Shaping a nanobody against a nucleotidyltransferase domain

An aspartate stands on one helix of the target, a negative charge beside a methionine and an isoleucine. That helix and the neighbouring strands form our site on a nucleotidyltransferase domain-containing protein from the Terrabacteria group. Every structure and binding effect described here is a computational prediction, not a measurement.

Target: MGPVLTPAIDALPDAMDRLIAAFDPIRIVMFGSHARGDARPDSDLDLLVVVPRMPDKRELAAAMLRSLRGIPANIEVIPTDPAEIARRGDMPGDVLRAALREGRTVYERSR

Starting nanobody: QVQLQESGGGLVQAGGSLRLSCAASGNISGIYLMGWYRQAPGKEREFVAAIFSSGFILYADSVKGRFTISRDNAKNTVYLQMNSLKPEDTAVYYCASNGRKYWGQGTQVTVSS

A model of the two together, with the target as the first chain:
Amino acid sequence: MGPVLTPAIDALPDAMDRLIAAFDPIRIVMFGSHARGDARPDSDLDLLVVVPRMPDKRELAAAMLRSLRGIPANIEVIPTDPAEIARRGDMPGDVLRAALREGRTVYERSR
Amino acid sequence: QVQLQESGGGLVQAGGSLRLSCAASGNISGIYLMGWYRQAPGKEREFVAAIFSSGFILYADSVKGRFTISRDNAKNTVYLQMNSLKPEDTAVYYCASNGRKYWGQGTQVTVSS
């Protein structure tokens, strides 16, 4: 039997707790196969994490991945902010558009 | 701190129904997720269902189609309607908030054949 992984759907609350505590996001959107309902047991958990302001996307993505270290699931994280959504959120072929149209919001900050 | 109080457990025959309730109190403004876990004797606690503050709902495969989670925001209460109960649903059911951060004391559900 290979390495033991927590099913992605059981890992989602743990991932959300860590992301919310560390980055105070506006919104978290689950997209990809889990949002479509066609996930396999080894499918990635794909998360779009909307923060208020994102000065450096690469550095923020790395920080988010570090915060998820130790969760026994395959998790991919894409940070974004309202300015990027305004620029790219409706561009055909862009992963951001796909995530926003096809994804399922799992967290949204109260005002 | 958040306090969670479960109710509605009991003994029911296979094929029957039960409705569990979980009332949240204390500093509830930070709750983004409420849900249910269960633990049968000799087994690990397993996820059953969750409802997110956004309205998104998740179910474990073993209960999908039989169990329904819902919430009443005015009462800060979530419910688990359990239909078509089976002996393997026998467990202590725990309410939890924000994943595994806050727990209730549990309520026993026993399904007899």

Numbering runs sequentially along each chain, without an antibody scheme. Each step alters the working design, the best so far, and is compared with it. Substitutions are always in the nanobody, and the residues they touch are the target's.

What happens with Y32->F and S54->N? Y32, in CDR1, lies against the target's M16, D17, I20 and Y107 and hydrogen-bonds to D17. S54, in CDR2, hydrogen-bonds to the backbone of T105.

Result: Predicted binding is reduced, and the variant cannot be placed reliably. Both substitutions alter hydrogen-bonding residues, and either could be responsible.

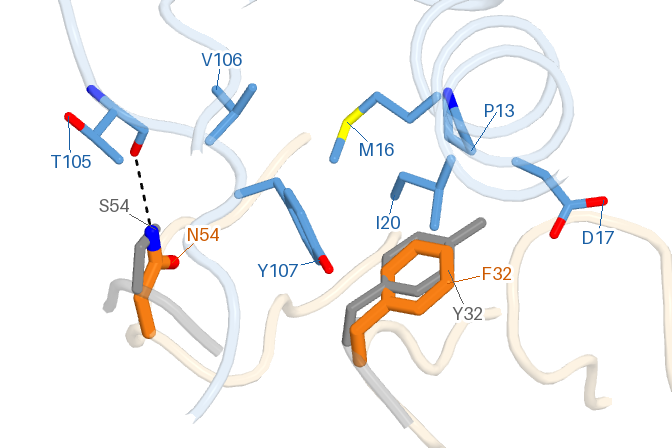
Y32->F and S54->N near D17, I20 and T105, with old side chains in gray, new ones in orange and target residues in blue. These views use one predicted model apiece and draw its polar contacts as dashes; the discussion ignores those that don't recur across predictions.

How do F56->L and L58->I fare? In CDR2, F56 covers the target's M30, R104 and V106, while L58 meets I9 on the helix.

Result: The pair underperforms in silico, with no dependable binding arrangement. Both positions stay hydrophobic, so shape may matter: leucine lacks the flat ring, and isoleucine branches closer to the backbone.

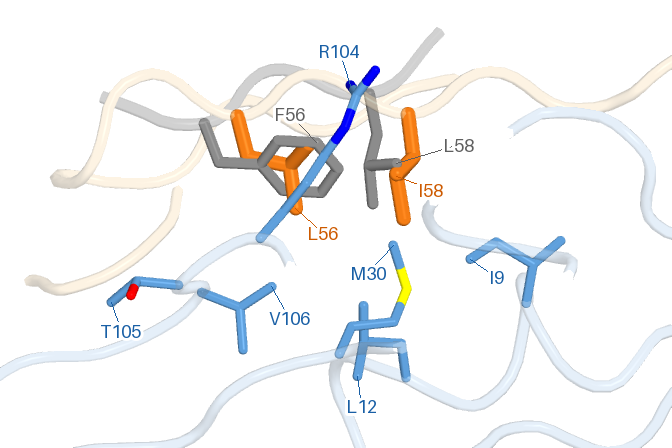
F56->L and L58->I beside I9, M30, R104 and V106.

Suppose F56->L comes with L33->Q instead? L33, in CDR1, rests on the target's P13, and F56 still lies over the strands.

Result: Predicted affinity decreases, and the docking is uncertain. The loss of the ring is a suspect shared with the previous step, though the polar glutamine may contribute.

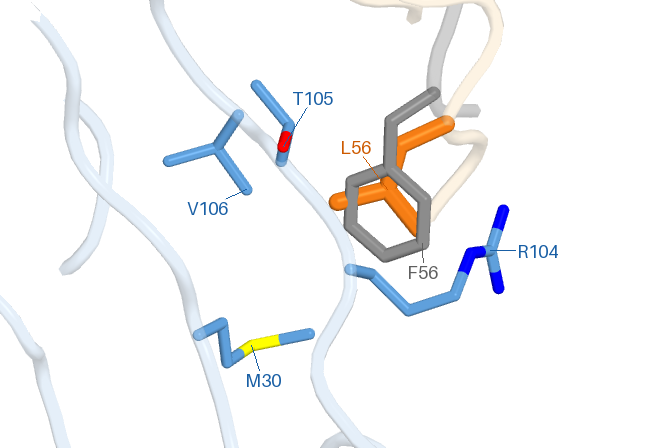
F56->L beside M30, R104 and V106.

What about L58->V with N98->Y? L58 contacts the target's I9, and N98, in CDR3, only grazes D17.

Result: The modelled interface deteriorates, and no convincing complex emerges. Valine may fall short of I9, or tyrosine may crowd the helix.

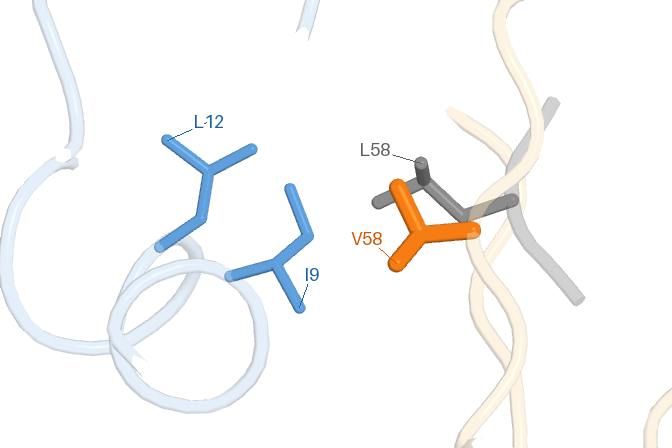
L58->V near I9 and L12.

And L58->E with N98->S, replacing the same neighbours of I9 and D17?

Result: These substitutions are predicted to weaken binding, with no trustworthy placement. A carboxylate is a poor partner for isoleucine, which is a plausible but untested cause. The starting sequence remains the working design.

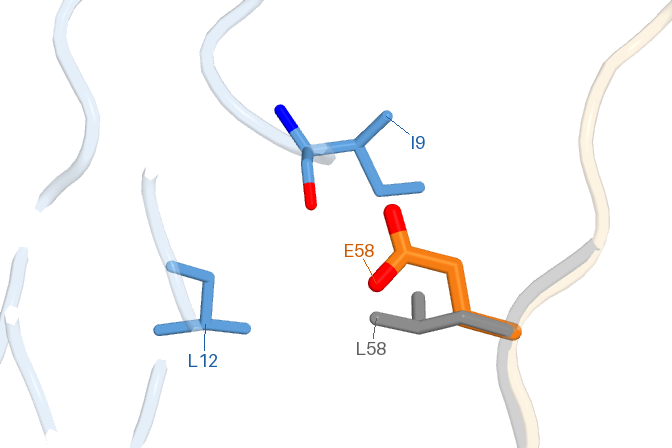
L58->E near I9 and L12, with the variant laid onto the earlier design's pose.

What follows from S54->T and Y59->F, both in CDR2? S54 touches the target's T105 and bonds to its backbone, while Y59 makes no lasting contact.

Result: Predicted binding is greatly improved, and both substitutions enter the working design. T54 keeps the hydrogen bond and also reaches V106 and Y107, and the nanobody's R100 now meets D10. Threonine's extra methyl group probably fills space along the strand. F59 makes no steady contact either, but an indirect contribution cannot be excluded.

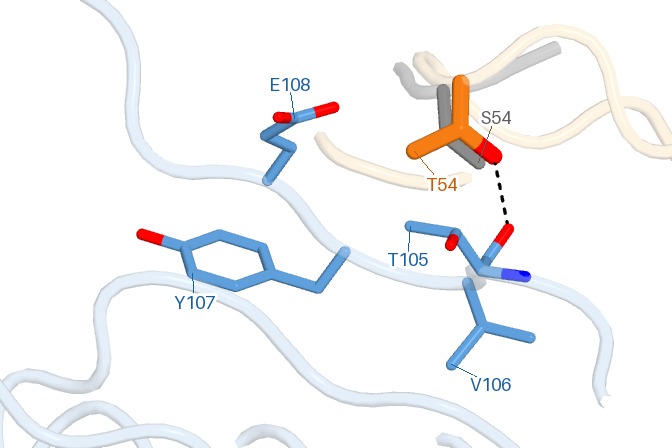
S54->T beside T105, V106 and Y107.

Where do Y32->H and L33->N take us? Y32 now touches the target's P13, M16, D17 and I20, hydrogen-bonding to D17 and the P13 backbone. L33 leans on P13.

Result: The variant outperforms the working design in silico and replaces it. H32 sits against I20 and Y107, while N33 takes over the bond to the P13 backbone and touches P13 and M16. The nanobody's F47 shifts from I9 to D10, F52 gains P13 and N98 closes on D17, while Y37 loses a hydrogen bond to D10 and F56 lets go of R104. The benefit may come from this overall resettling.

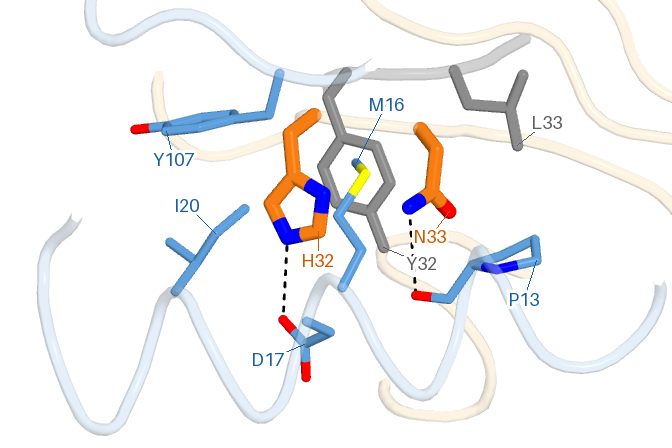
Y32->H and L33->N among P13, M16, D17, I20 and Y107.

What do H32->F and K101->R do? H32 touches the target's I20 and Y107, and K101, in CDR3, forms a salt bridge with D17.

Result: Predicted binding is essentially unchanged, and neither substitution is kept. F32 adds contact with M16 and D17, and R101 preserves the salt bridge while lying against D17. The extra contacts bring no evident gain.

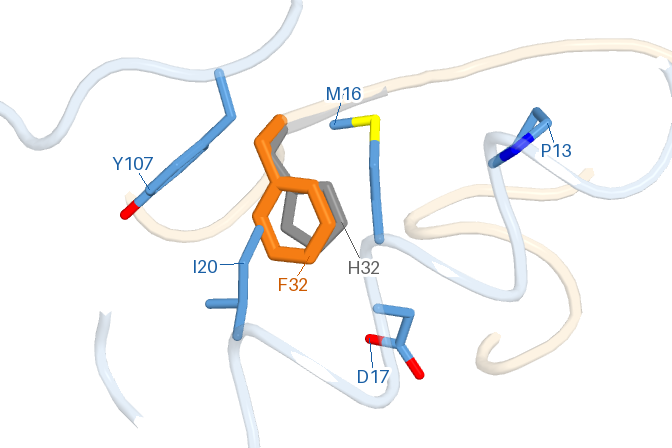
H32->F near M16, D17, I20 and Y107.

How does CDR3 respond to G99->A and K101->G? G99 brushes the target's P13 and D14, and K101 pairs with D17.

Result: Predicted affinity decreases sharply. A99 contacts P13 and D14, its backbone hydrogen-bonds to D17, and F56 regains R104. However, G101 makes no stable contact, and N33 loses its hold on P13. The missing salt bridge is a likely cost, though alanine may also displace the helix.

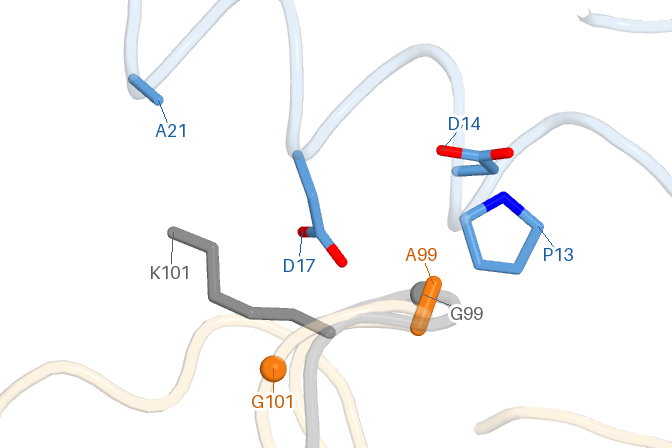
G99->A and K101->G near P13, D14 and D17.

What of G99->L with R100->S? G99 lies lightly by the target's P13 and D14, and R100 rests against D14.

Result: The variant underperforms badly in silico and finds no reliable position. Leucine may be too bulky so close to the helix, and serine removes a positive charge from beside an acidic residue.

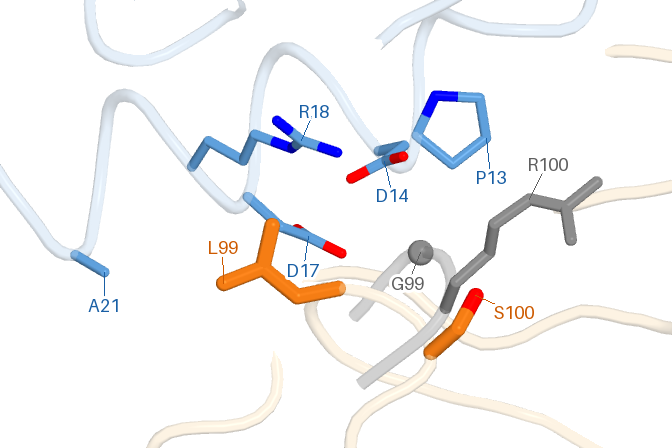
G99->L and R100->S near P13, D14 and D17.

Suppose we combine H32->Y with K101->R? H32 is still against the target's I20 and Y107, and K101 still bridges to D17.

Result: The modelled interface holds about level, so the working design stays. Y32 adds M16 and a hydrogen-bonded contact with D17, R101 keeps the salt bridge, and F56 regains R104. Meanwhile N33 loses M16 and its bond to the P13 backbone, so gains and losses may cancel.

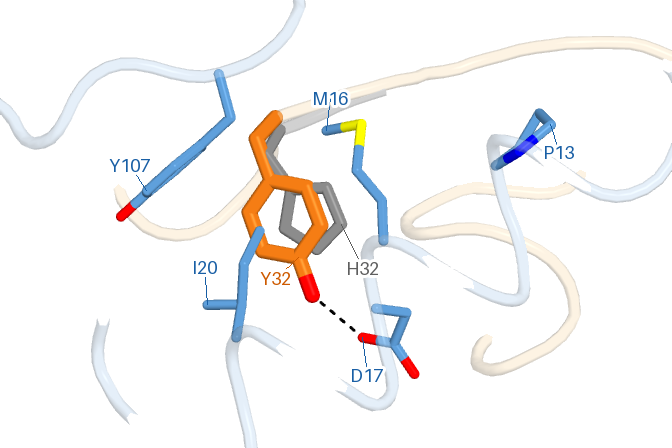
H32->Y near M16, D17, I20 and Y107.

What if H32->Y is paired with F52->Y? H32 meets the target's I20 and Y107, while F52, in CDR2, nestles against L12, P13 and M16.

Result: Predicted binding is greatly reduced, with no credible docking. Since Y32 is tolerated in the previous step, suspicion falls on Y52, whose hydroxyl may find neither room nor a partner in this nonpolar patch.

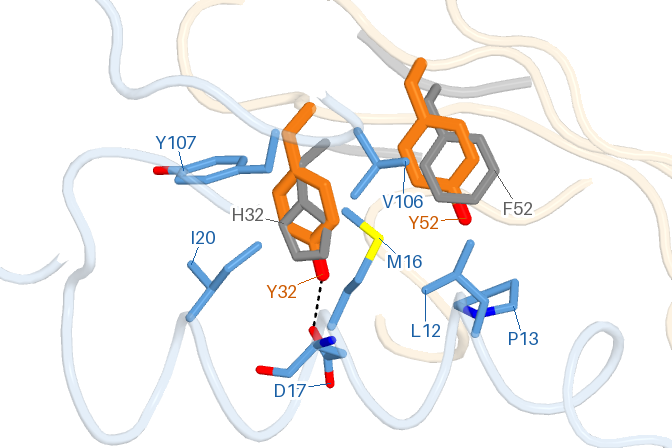
H32->Y and F52->Y near L12, P13, M16, I20 and Y107.

How do F52->L and L58->E compare? F52 covers the target's L12, P13 and M16, and L58 touches I9.

Result: The modelled interface deteriorates severely, and the nanobody's placement is unresolved. Leucine may leave part of the ring's space empty, while glutamate again brings charge to a hydrophobic neighbour.

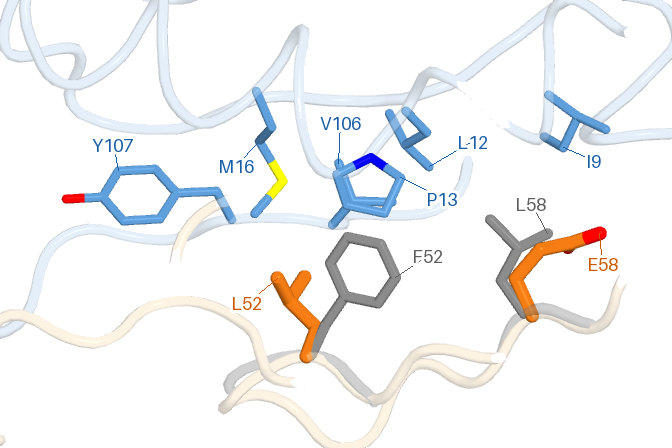
F52->L and L58->E near I9, L12, P13 and M16, with the variant laid onto the earlier design's pose.

What comes of N33->M with F56->L? N33 touches the target's P13 and M16 and bonds to the P13 backbone. F56 lies on M30 and V106.

Result: The pair is predicted to weaken binding substantially. M33 touches only P13, and L56 only R104, leaving M30 and V106. The nanobody's F52 also loses P13, and N98 loses D17. Either the lost hydrogen bond or the uncovered hydrophobic patch could explain this.

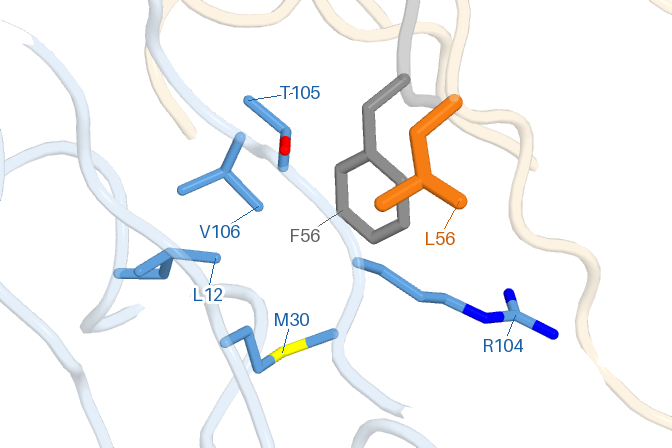
F56->L beside M30, R104 and V106.

And N33->M with K101->R? N33 has the same contacts with the target's P13 and M16, and K101 its salt bridge to D17.

Result: Predicted affinity increases, and both substitutions join the working design. M33 rests on P13, and R101 lies along D17 with the salt bridge intact. The nanobody's F47 gains P13 and F56 gains R104, while N98 eases off D17. Fuller coverage of the proline may help, although neither substitution is tested alone. Methionine's acceptance here points to F56->L as the main liability in the previous step.

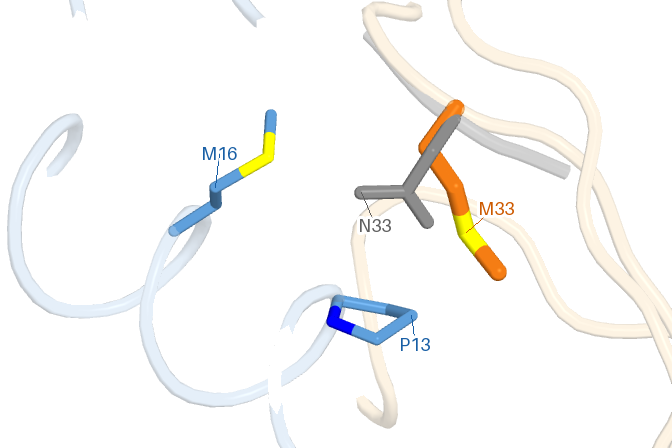
N33->M beside P13 and M16.

What happens when F52->Y meets F56->L? F52 sits on the target's L12, P13 and M16, and F56 on M30, R104 and V106.

Result: Predicted binding is much reduced, and no well-defined complex forms in the model. Each substitution has appeared only in variants that lose ground, consistent with both patches preferring phenylalanine.

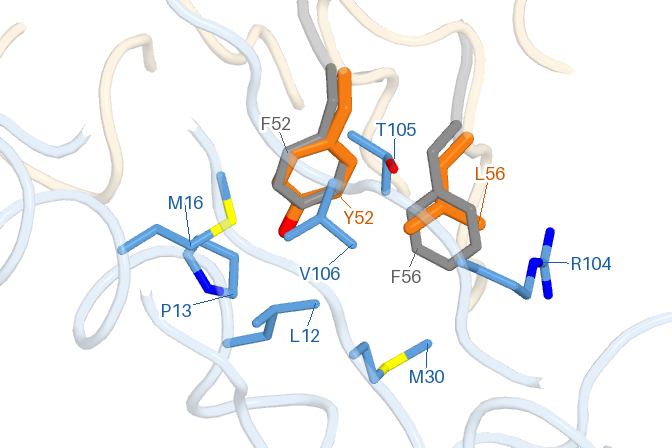
F52->Y and F56->L near L12, P13, M16, M30, R104 and V106.

How about F52->K with T54->I? F52 contacts the target's L12, P13 and M16. T54 runs along T105, V106 and Y107 and bonds to the T105 backbone.

Result: This variant underperforms by a wide margin in silico, and its position is uncertain. Lysine would put charge in a greasy patch, and isoleucine has no hydroxyl to offer the strand. Either could be costly.

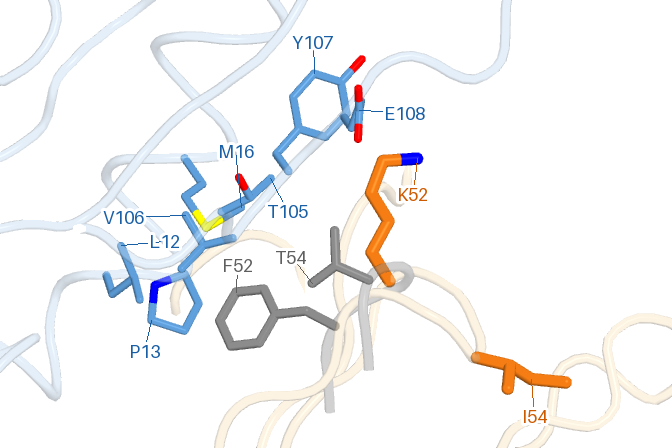
F52->K and T54->I near L12, P13, M16, T105, V106 and Y107.

What do N98->D and G99->P bring? N98 just reaches the target's D17, and G99 skims P13, D14 and D17.

Result: Predicted affinity decreases steeply. D98 places a negative charge near D17, and P99 keeps only a faint contact with that residue. The nanobody's H32 and R101 no longer lie snugly against D17, and F52 loses P13. Repulsion is a likely cause, and proline may also distort the loop.

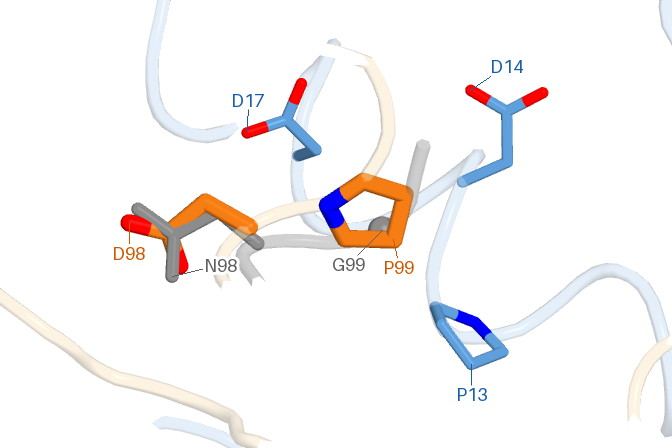
N98->D and G99->P near P13, D14 and D17.

The best design overall is the working design reached with N33->M and K101->R. Relative to the start it carries Y32->H, L33->M, S54->T, Y59->F and K101->R. Its predicted binding is greatly improved, and its interface is modelled with confidence.

Final nanobody: QVQLQESGGGLVQAGGSLRLSCAASGNISGIHMMGWYRQAPGKEREFVAAIFSTGFILFADSVKGRFTISRDNAKNTVYLQMNSLKPEDTAVYYCASNGRRYWGQGTQVTVSS

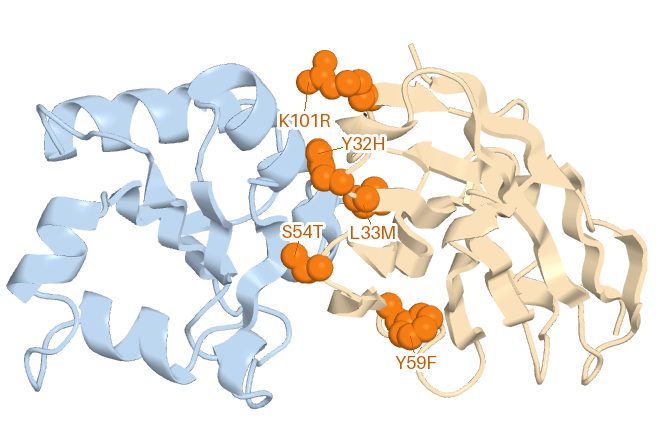
The whole final complex, with the target in pale blue, the nanobody in pale orange and the side chains that differ from the start as orange spheres.

So what does this target want? Because substitutions come in pairs, preferences at single positions are inferences. The predictions favor a hydrophobic core in the nanobody: F52 against the target's L12, P13 and M16, F56 over M30, R104 and V106, and L58 by I9 and L12. M33 and the framework residue F47 help cover P13. At position 54 they favor threonine, which can both hydrogen-bond to the T105 backbone and fit against the strand.

Around the target's acidic D14 and D17, they favor positive charge, with R100 beside D14 and arginine or lysine at 101 bridging to D17. Position 32 accepts several rings against I20 and Y107, and histidine there also hydrogen-bonds to D17 in the final model. Glycine is the preferred choice at 99, close to the helix.

The predictions argue against replacing either CDR2 phenylalanine at 52 or 56, reshaping or charging L58, dropping the hydroxyl at 54, enlarging G99, removing CDR3's positive charges or placing an acid next to D17.